Student: The target is LivG, the ATP-binding protein of a bacterial ABC transporter for branched-chain amino acids: MTHLFSAKDVSVKFGGLQALDSLSLDINEGTITGLIGPNGSGKTTFFNAVTGLCNLSGGQVSIDGKEIGGLPARQIYQFGVTRTFQRSRLCLSLSVFDNIVIGRQNSLDLGIFSNLIRRRQFNQSVRENYERVHGLLRAFSEPLAQRIFDPLHRLNMIDRRRIEVCRALIAEPRLLLLDEPSAGMTPDETREFMGDILNVRKHNPRMSIIIIEHEMDIMQRVAEHCVVLNYGRKVAEGTFEAVVADPWVQEAYLGTS

The starting binder is a nanobody: QVQLQESGGGSVQAGGSLTLSCAASGYTGGIKEMGWFRQAPGKENEGVAAISRYGYFTTYADSVKGRFTISRDNAKDTVYLRMNSLKPEDTAIYYCASLAVSYDTGEDYIYWGQGTQVTVSS

Modelled complex:
Amino acid sequence: MTHLFSAKDVSVKFGGLQALDSLSLDINEGTITGLIGPNGSGKTTFFNAVTGLCNLSGGQVSIDGKEIGGLPARQIYQFGVTRTFQRSRLCLSLSVFDNIVIGRQNSLDLGIFSNLIRRRQFNQSVRENYERVHGLLRAFSEPLAQRIFDPLHRLNMIDRRRIEVCRALIAEPRLLLLDEPSAGMTPDETREFMGDILNVRKHNPRMSIIIIEHEMDIMQRVAEHCVVLNYGRKVAEGTFEAVVADPWVQEAYLGTS
Amino acid sequence: QVQLQESGGGSVQAGGSLTLSCAASGYTGGIKEMGWFRQAPGKENEGVAAISRYGYFTTYADSVKGRFTISRDNAKDTVYLRMNSLKPEDTAIYYCASLAVSYDTGEDYIYWGQGTQVTVSS
Repeated sequence: MTHLFSAKDVSVKFGGLQALDSLSLDINEGTITGLIGPNGSGKTTFFNAVTGLCNLSGGQVSIDGKEIGGLPARQIYQFGVTRTFQRSRLCLSLSVFDNIVIGRQNSLDLGIFSNLIRRRQFNQSVRENYERVHGLLRAFSEPLAQRIFDPLHRLNMIDRRRIEVCRALIAEPRLLLLDEPSAGMTPDETREFMGDILNVRKHNPRMSIIIIEHEMDIMQRVAEHCVVLNYGRKVAEGTFEAVVADPWVQEAYLGTS
Repeated sequence: QVQLQESGGGSVQAGGSLTLSCAASGYTGGIKEMGWFRQAPGKENEGVAAISRYGYFTTYADSVKGRFTISRDNAKDTVYLRMNSLKPEDTAIYYCASLAVSYDTGEDYIYWGQGTQVTVSS
């Protein structure tokens, strides 16, 4: 089986700090992989390295066997990689619609043939964007689709996170990177949100997801494969069951006495 | 790179139906938008329908709305055009097209099939 994405011996240094240390992992098409570890373990650095936001100090990353390390972030995006960020990039004074449609500007594949067919892009732009954004919202969360013109400041935390994910999804990525998407949620909100993620995957079975979280129980719900980081190194990998049985994971996360 | 092969063309009476298929091969992981274009005798190429990578977005020419349906099966790397209520003016060579990133260059390129003939008799 050919991997969609592969990282091999990836290292990242910032001055004297080894933020990633020979990290290897593979992502198959249509899988959800959990990337778990304490703060400072290298999870966000890995996402930054994959998306071209920081340089590799060693190793390589590839998609479909083509090395993408060192390419501009825009070209990496063209191969179908997109992400959310740990910090919200949303504009609270703008509507749901406005915040999502911004994600479309980074994807030329959404409109080239459509423009050739319609030949009236400017006259139809708002209506066309509405139909596209509304369709995406209904596929993700029907109640949120009915609030498409509400300003974001009127929405709760979970709906704002849904909008961040929708912004990334409008580009129709092959690999979606979710950076602590449940941060700040209650347990009930987390369960609901993770259910939304699974539903999105059901409609796009070839799309792969890497999701960063702190908590092992969140990963049990969504991840088919788990990778545990500590100090920039992979310390455990496997199914959720194999990872929770790992002695390091038990000591670090489960409090074995 | 990407190679496209159309099938399903042929002759049909007005009011009939046909379904065209277009199978992609080569570097199909880079495929994004796919679509159908047609050229009738003595006329310019016109776009018929387009579909985004995951099908969130579809577009139809006004002349075919309500009669034609585009769909894709990414597991088979195949796009379909179901054509119902066919009219003599639908007679044309139908071409499959794919927008895809080139494996070698990292740039977007448009790939075309060889075309398949659809003939609708009155």

How does it sit on the target?

Tutor: The structures are computed, and every verdict on binding is a prediction from a modelled interface, not a measurement. Numbering runs sequentially along each chain, without an antibody scheme. The binder's CDR2 gathers around target Glu172, while CDR1 reaches target Asp64, Gln78 and Arg174. CDR3 meets target Lys66, Gln75 and Phe79, and several binder side chains surround target Phe113. Each trial alters the parent, meaning the best design so far.

Student: Binder Glu33 touches target Phe113 and hydrogen-bonds to the backbone around it. Does p.Glu33Ile sacrifice binding strength?

Tutor: No, predicted strength is preserved, and the parent stays. Isoleucine loses those bonds but rests against target Asp109 and Phe113, so packing may compensate.

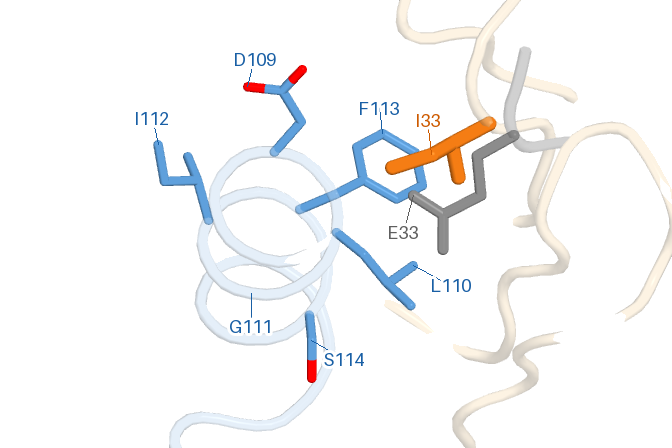
The p.Glu33Ile swap near target Asp109 and Phe113, with the old side chain gray, the new one orange and target residues blue. Each close-up shows one of several predicted models, with close polar atoms joined by dashes; the description keeps to bonds found in a majority of the models.

Student: Binder Phe57 lies against target Arg132 and Ile170. Is p.Phe57Trp likely to harm binding?

Tutor: No, it is predicted to be neutral and is not kept. The larger ring also reaches target Glu172, but binder Tyr56 loses its backbone bond to that residue, perhaps cancelling any gain.

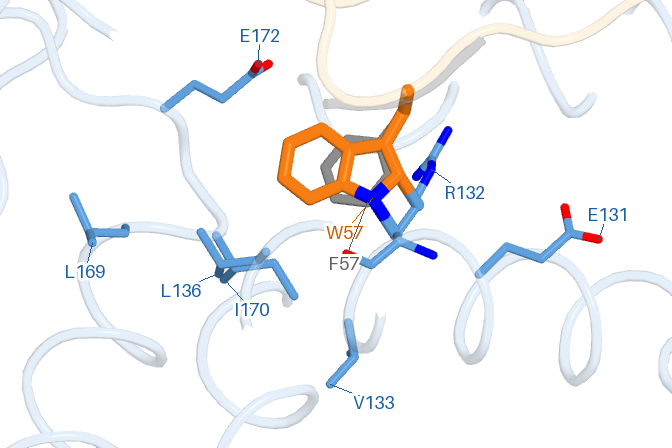
The p.Phe57Trp swap with target Arg132, Ile170 and Glu172.

Student: Binder Tyr109, in CDR3, has no lasting target contact. Does binding rise after p.Tyr109Glu?

Tutor: Yes, predicted binding rises, and this becomes the parent. Glutamate finds no lasting partner either, and some hydrogen bonds elsewhere disappear, so the contacts don't explain the gain.

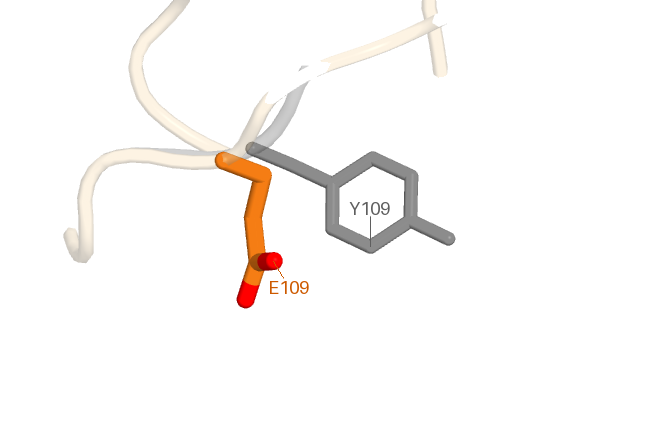
The p.Tyr109Glu swap, with no target residue near enough to draw.

Student: Binder Lys32 now only grazes target Gln78. Does p.Lys32Glu cost binding strength?

Tutor: Yes, the predicted loss is large, and the binder has no reliable placement. Reversing the charge may be unwelcome near acidic target residues such as Asp109, though no contacts can confirm that.

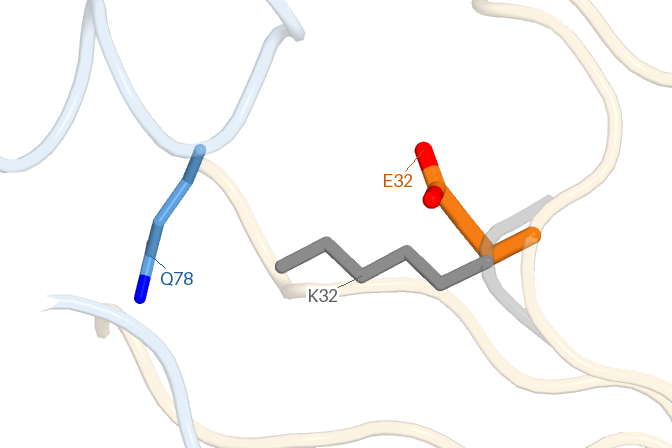
The p.Lys32Glu swap laid onto the parent's pose, beside target Gln78.

Student: Nearby in CDR1, binder Met34 just brushes target Phe113. Is p.Lys32Met/p.Met34Ile likely to be harmful?

Tutor: Yes, it is predicted to be very harmful, leaving no trustworthy pose. Both trials that remove Lys32 fare badly, hinting that its positive charge matters, but here the swap at 34 could also be responsible.

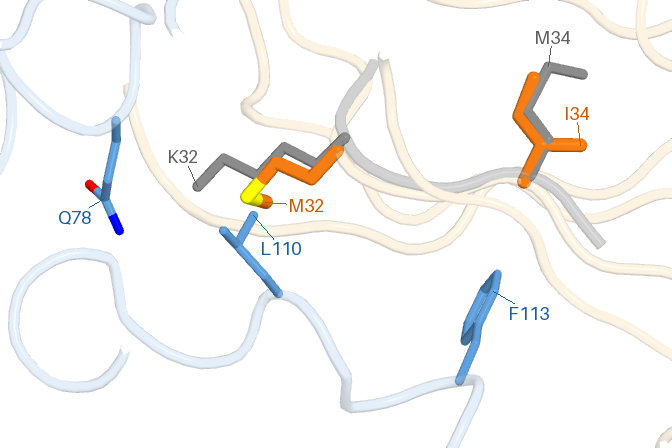
The p.Lys32Met/p.Met34Ile swaps with target Gln78, Leu110 and Phe113.

Student: In the binder's CDR2, Ala50 touches target Phe113 and Ser52 hydrogen-bonds to target Glu172. Tell me whether binding rises after p.Ala50Tyr/p.Ser52His.

Tutor: No, predicted binding falls steeply, and no convincing complex emerges. Two small residues become rings, so crowding is plausible, but neither swap can be blamed alone.

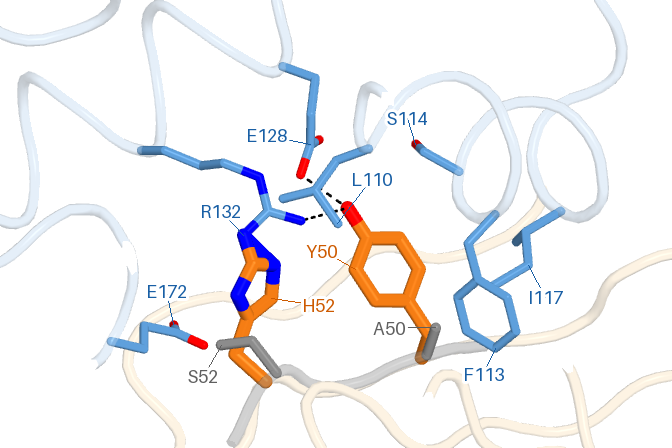
The p.Ala50Tyr/p.Ser52His swaps with target Phe113, Arg132 and Glu172.

Student: Binder Glu33 rests on target Phe113. Binder Tyr56 contacts target Leu136, Glu172 and Asn204, hydrogen-bonding to the last. Does p.Glu33Ala/p.Tyr56Phe sacrifice strength?

Tutor: No, computed strength holds, and the parent is unchanged. Both new residues keep the packing. Phe56 loses the bond to target Asn204 but bonds through its backbone to target Glu172, which suggests the hydroxyl is dispensable here.

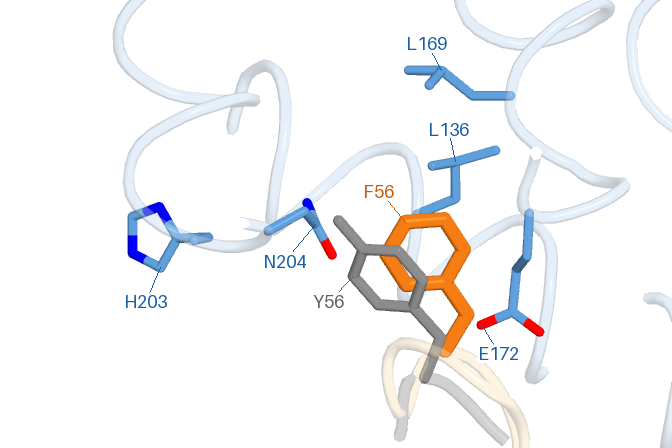
The p.Tyr56Phe swap with target Leu136, Glu172 and Asn204.

Student: Binder Arg53 hydrogen-bonds with target Glu172 and lies along target Arg174, while binder Val101 meets target Phe79. Is p.Arg53Asn/p.Val101Leu likely to hurt?

Tutor: Yes, predicted binding is far weaker, with no dependable pose. Asparagine may be too short to replace arginine's contacts, or leucine may fit poorly against target Phe79. This trial cannot separate the two.

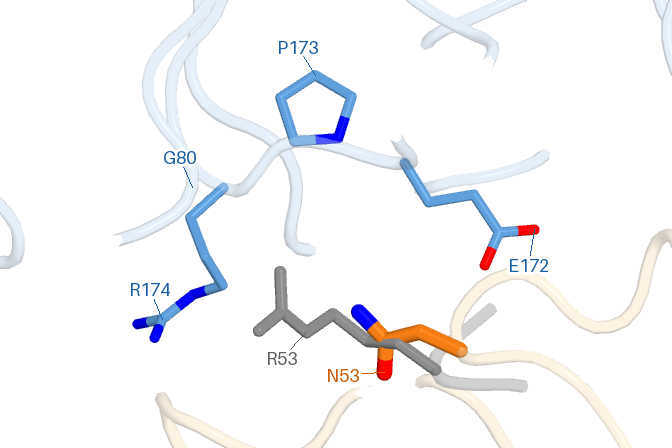
The p.Arg53Asn swap with target Glu172, Pro173 and Arg174.

Student: Binder Tyr27 hydrogen-bonds to target Asp64, and binder Leu99 touches target Ile112 and Phe113. Does binding rise with p.Tyr27Arg/p.Leu99Ile?

Tutor: No, it stays flat in the prediction, so neither is kept. Arg27 forms a salt bridge with target Asp64, and Ile99 keeps leucine's partners. Each seems to exchange one workable contact for another.

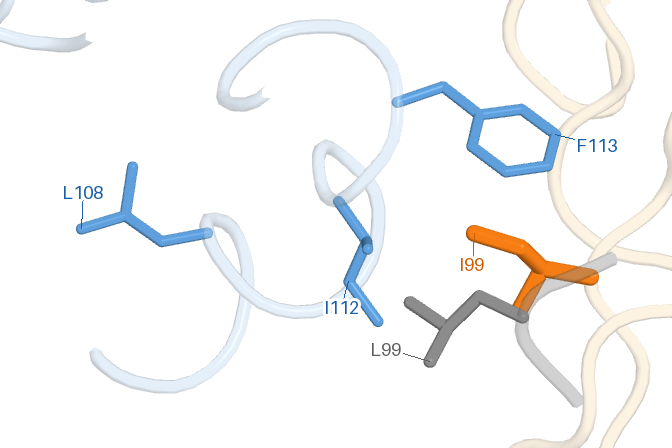
The p.Leu99Ile swap with target Leu108, Ile112 and Phe113.

Student: Binder Asp104 hardly reaches target Lys66. Does p.Asp104Tyr give up any strength?

Tutor: No, expected strength is about the same, and the parent stays. Tyrosine makes equally faint contact, so this side chain probably contributes little.

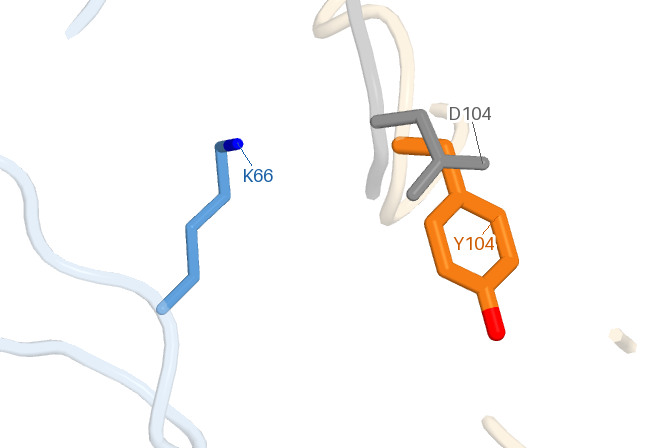
The p.Asp104Tyr swap beside target Lys66.

Student: Binder Glu33 still sits against target Phe113. Is p.Glu33Asp likely to be harmful?

Tutor: No, it is predicted to be highly beneficial and joins the parent. Aspartate keeps that contact, despite lying near the like charge of target Glu172. Elsewhere, binder Tyr27, Lys32 and Tyr56 gain contacts with target Phe79, Gln78 and Gly135, respectively. Isoleucine was neutral here, as was alanine in a paired swap, so shortening alone seems insufficient. A charge on a shorter side chain may let the loops settle better.

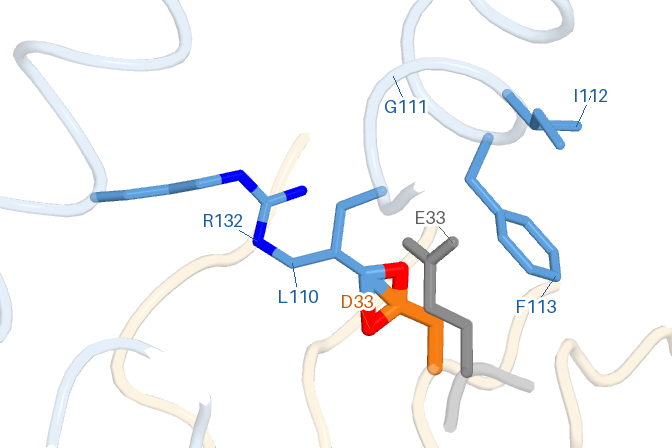
The p.Glu33Asp swap with target Ile112, Phe113 and Arg132.

Student: Binder Val101 now nestles against target Gln78 and Phe79. Does binding rise after p.Val101Ser?

Tutor: No, modelled binding falls sharply. Serine only skims target Gln78 and loses Phe79, while binder Leu99 and Tyr103 also lose contacts. Valine's nonpolar bulk probably helps seat CDR3.

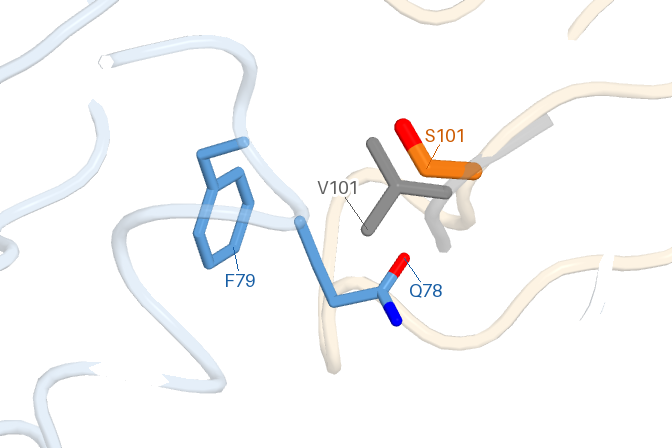
The p.Val101Ser swap with target Gln78 and Phe79.

Student: Binder Leu99 leans on target Phe113. Does p.Leu99Phe sacrifice strength?

Tutor: Yes, much of the predicted strength goes, and the binder cannot be placed with confidence. Since isoleucine was tolerated in a paired swap, the site may accept an aliphatic chain but lack room for a ring.

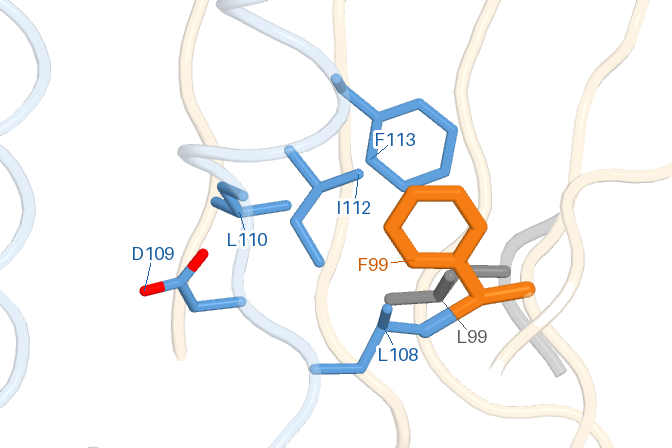
The p.Leu99Phe swap with target Asp109, Ile112 and Phe113.

Student: Binder Tyr54 touches target Glu172, Pro173, Asn204 and Met207, with hydrogen bonds to the first two. Binder Gly106 scarcely meets target Gln75, Gln78 and Phe79. Is p.Tyr54Trp/p.Gly106Ala likely to do harm?

Tutor: No, a benefit is predicted, and both swaps enter the parent. Trp54 gives up the bond to target Pro173 but extends to target Leu169 and Val200. Ala106 settles against target Gln75 and Phe79. Added nonpolar packing is the likely reason, though either swap or both could supply the gain.

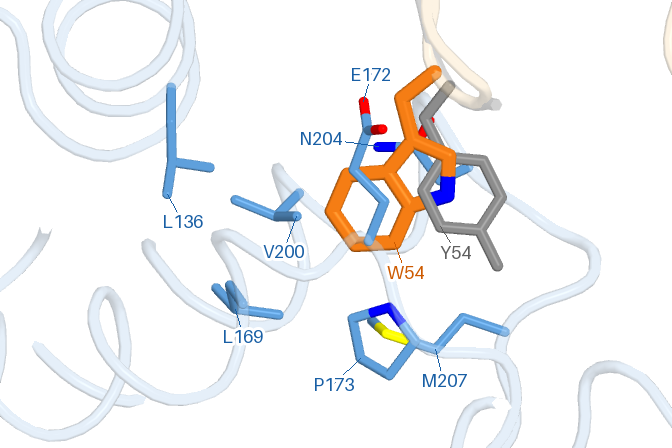
The p.Tyr54Trp swap with target Leu169, Pro173, Val200 and Met207.

Student: Binder Gly29 bonds through its backbone to target Arg174, and binder Ser52 still bonds to target Glu172. Tell me whether binding rises after p.Gly29Arg/p.Ser52Arg.

Tutor: No, it is predicted to fall. Arg29 and Arg52 form salt bridges with target Asp64 and Glu172, respectively, but also approach target Arg174 and Arg132. A salt bridge that the current parent makes from Asp33 to target Arg132 disappears too. On this surface of mixed charges, those costs may outweigh the new pairs.

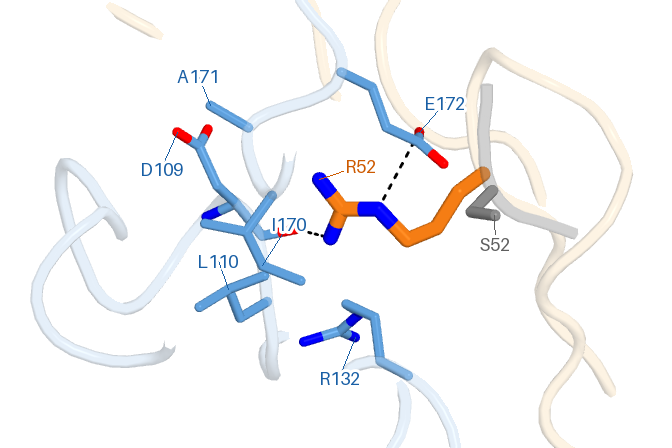
The p.Ser52Arg swap with target Asp109, Arg132 and Glu172.

Student: Binder Gly29 has that same backbone bond, and binder Gly35 lightly brushes target Ile112. Does p.Gly29Gln/p.Gly35Ile cost strength?

Tutor: Yes, computed strength drops. Gln29 keeps the bond and lies against target Asp64 and Arg174, while Ile35 adds little contact. The pose shifts, separating binder Trp54 from target Val200 and binder Phe37 from target Ile117. Bulk at either glycine may disturb how the binder sits.

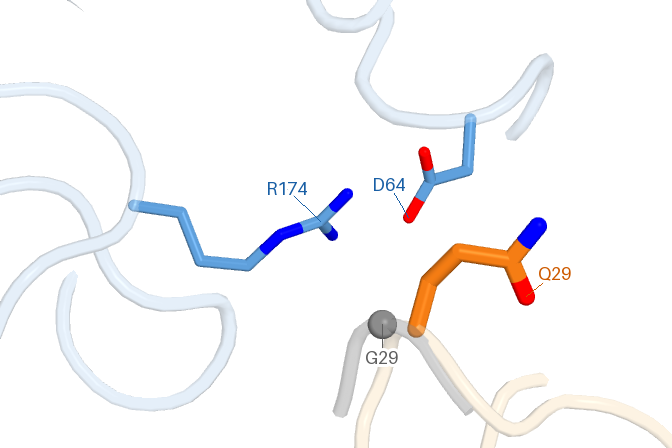
The p.Gly29Gln swap with target Asp64 and Arg174.

Student: Binder Tyr103 touches and hydrogen-bonds to target Asp64 and Lys66. Is p.Tyr103Ile likely to be harmful?

Tutor: No, the prediction is neutral, and the parent stays. Isoleucine loses target Asp64 but keeps its packing and its own backbone bond with target Lys66, which may matter more than the ring.

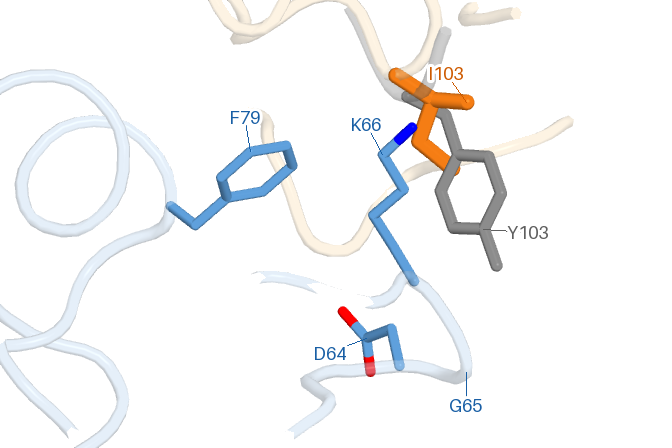
The p.Tyr103Ile swap with target Asp64, Lys66 and Phe79.

Student: Which design comes out best overall?

Tutor: The one carrying p.Glu33Asp/p.Tyr54Trp/p.Gly106Ala/p.Tyr109Glu. It is predicted to bind far better than the start, with a confidently modelled interface.

Its sequence is: QVQLQESGGGSVQAGGSLTLSCAASGYTGGIKDMGWFRQAPGKENEGVAAISRWGYFTTYADSVKGRFTISRDNAKDTVYLRMNSLKPEDTAIYYCASLAVSYDTAEDEIYWGQGTQVTVSS

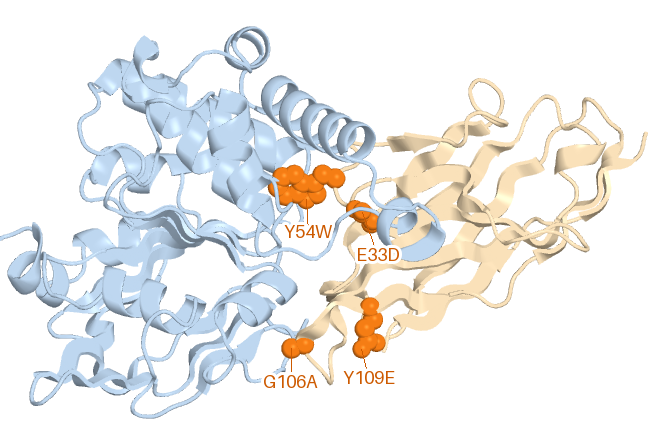
The whole final complex, with the target pale blue, the binder pale orange and side chains that differ from the start as orange spheres.

Student: What does this target want from a binder?

Tutor: The predictions favor a short acidic residue at binder position 33, the largest single gain, which pairs with target Arg132 in the final model. They favor binder Trp54 and Ala106 taken together, the first against target Leu169, Val200 and Met207, the second against target Gln75 and Phe79. Binder Glu109 helps for reasons the contacts don't reveal.

They also favor keeping binder Val101 on target Phe79, and an aliphatic residue at binder position 99. Binder Lys32 is worth retaining, as are Ser52 and Arg53, which grip target Glu172, though those two changed only in paired swaps. Binder positions 27, 56, 57, 103 and 104 tolerate the alternatives tried.

On the binder, the predictions argue against an acid at 32, a ring at 99 and a small polar residue at 101. Less certainly, they discourage enlarging the small residues at 29, 35, 50 and 52, or adding a salt bridge that also brings like charges together.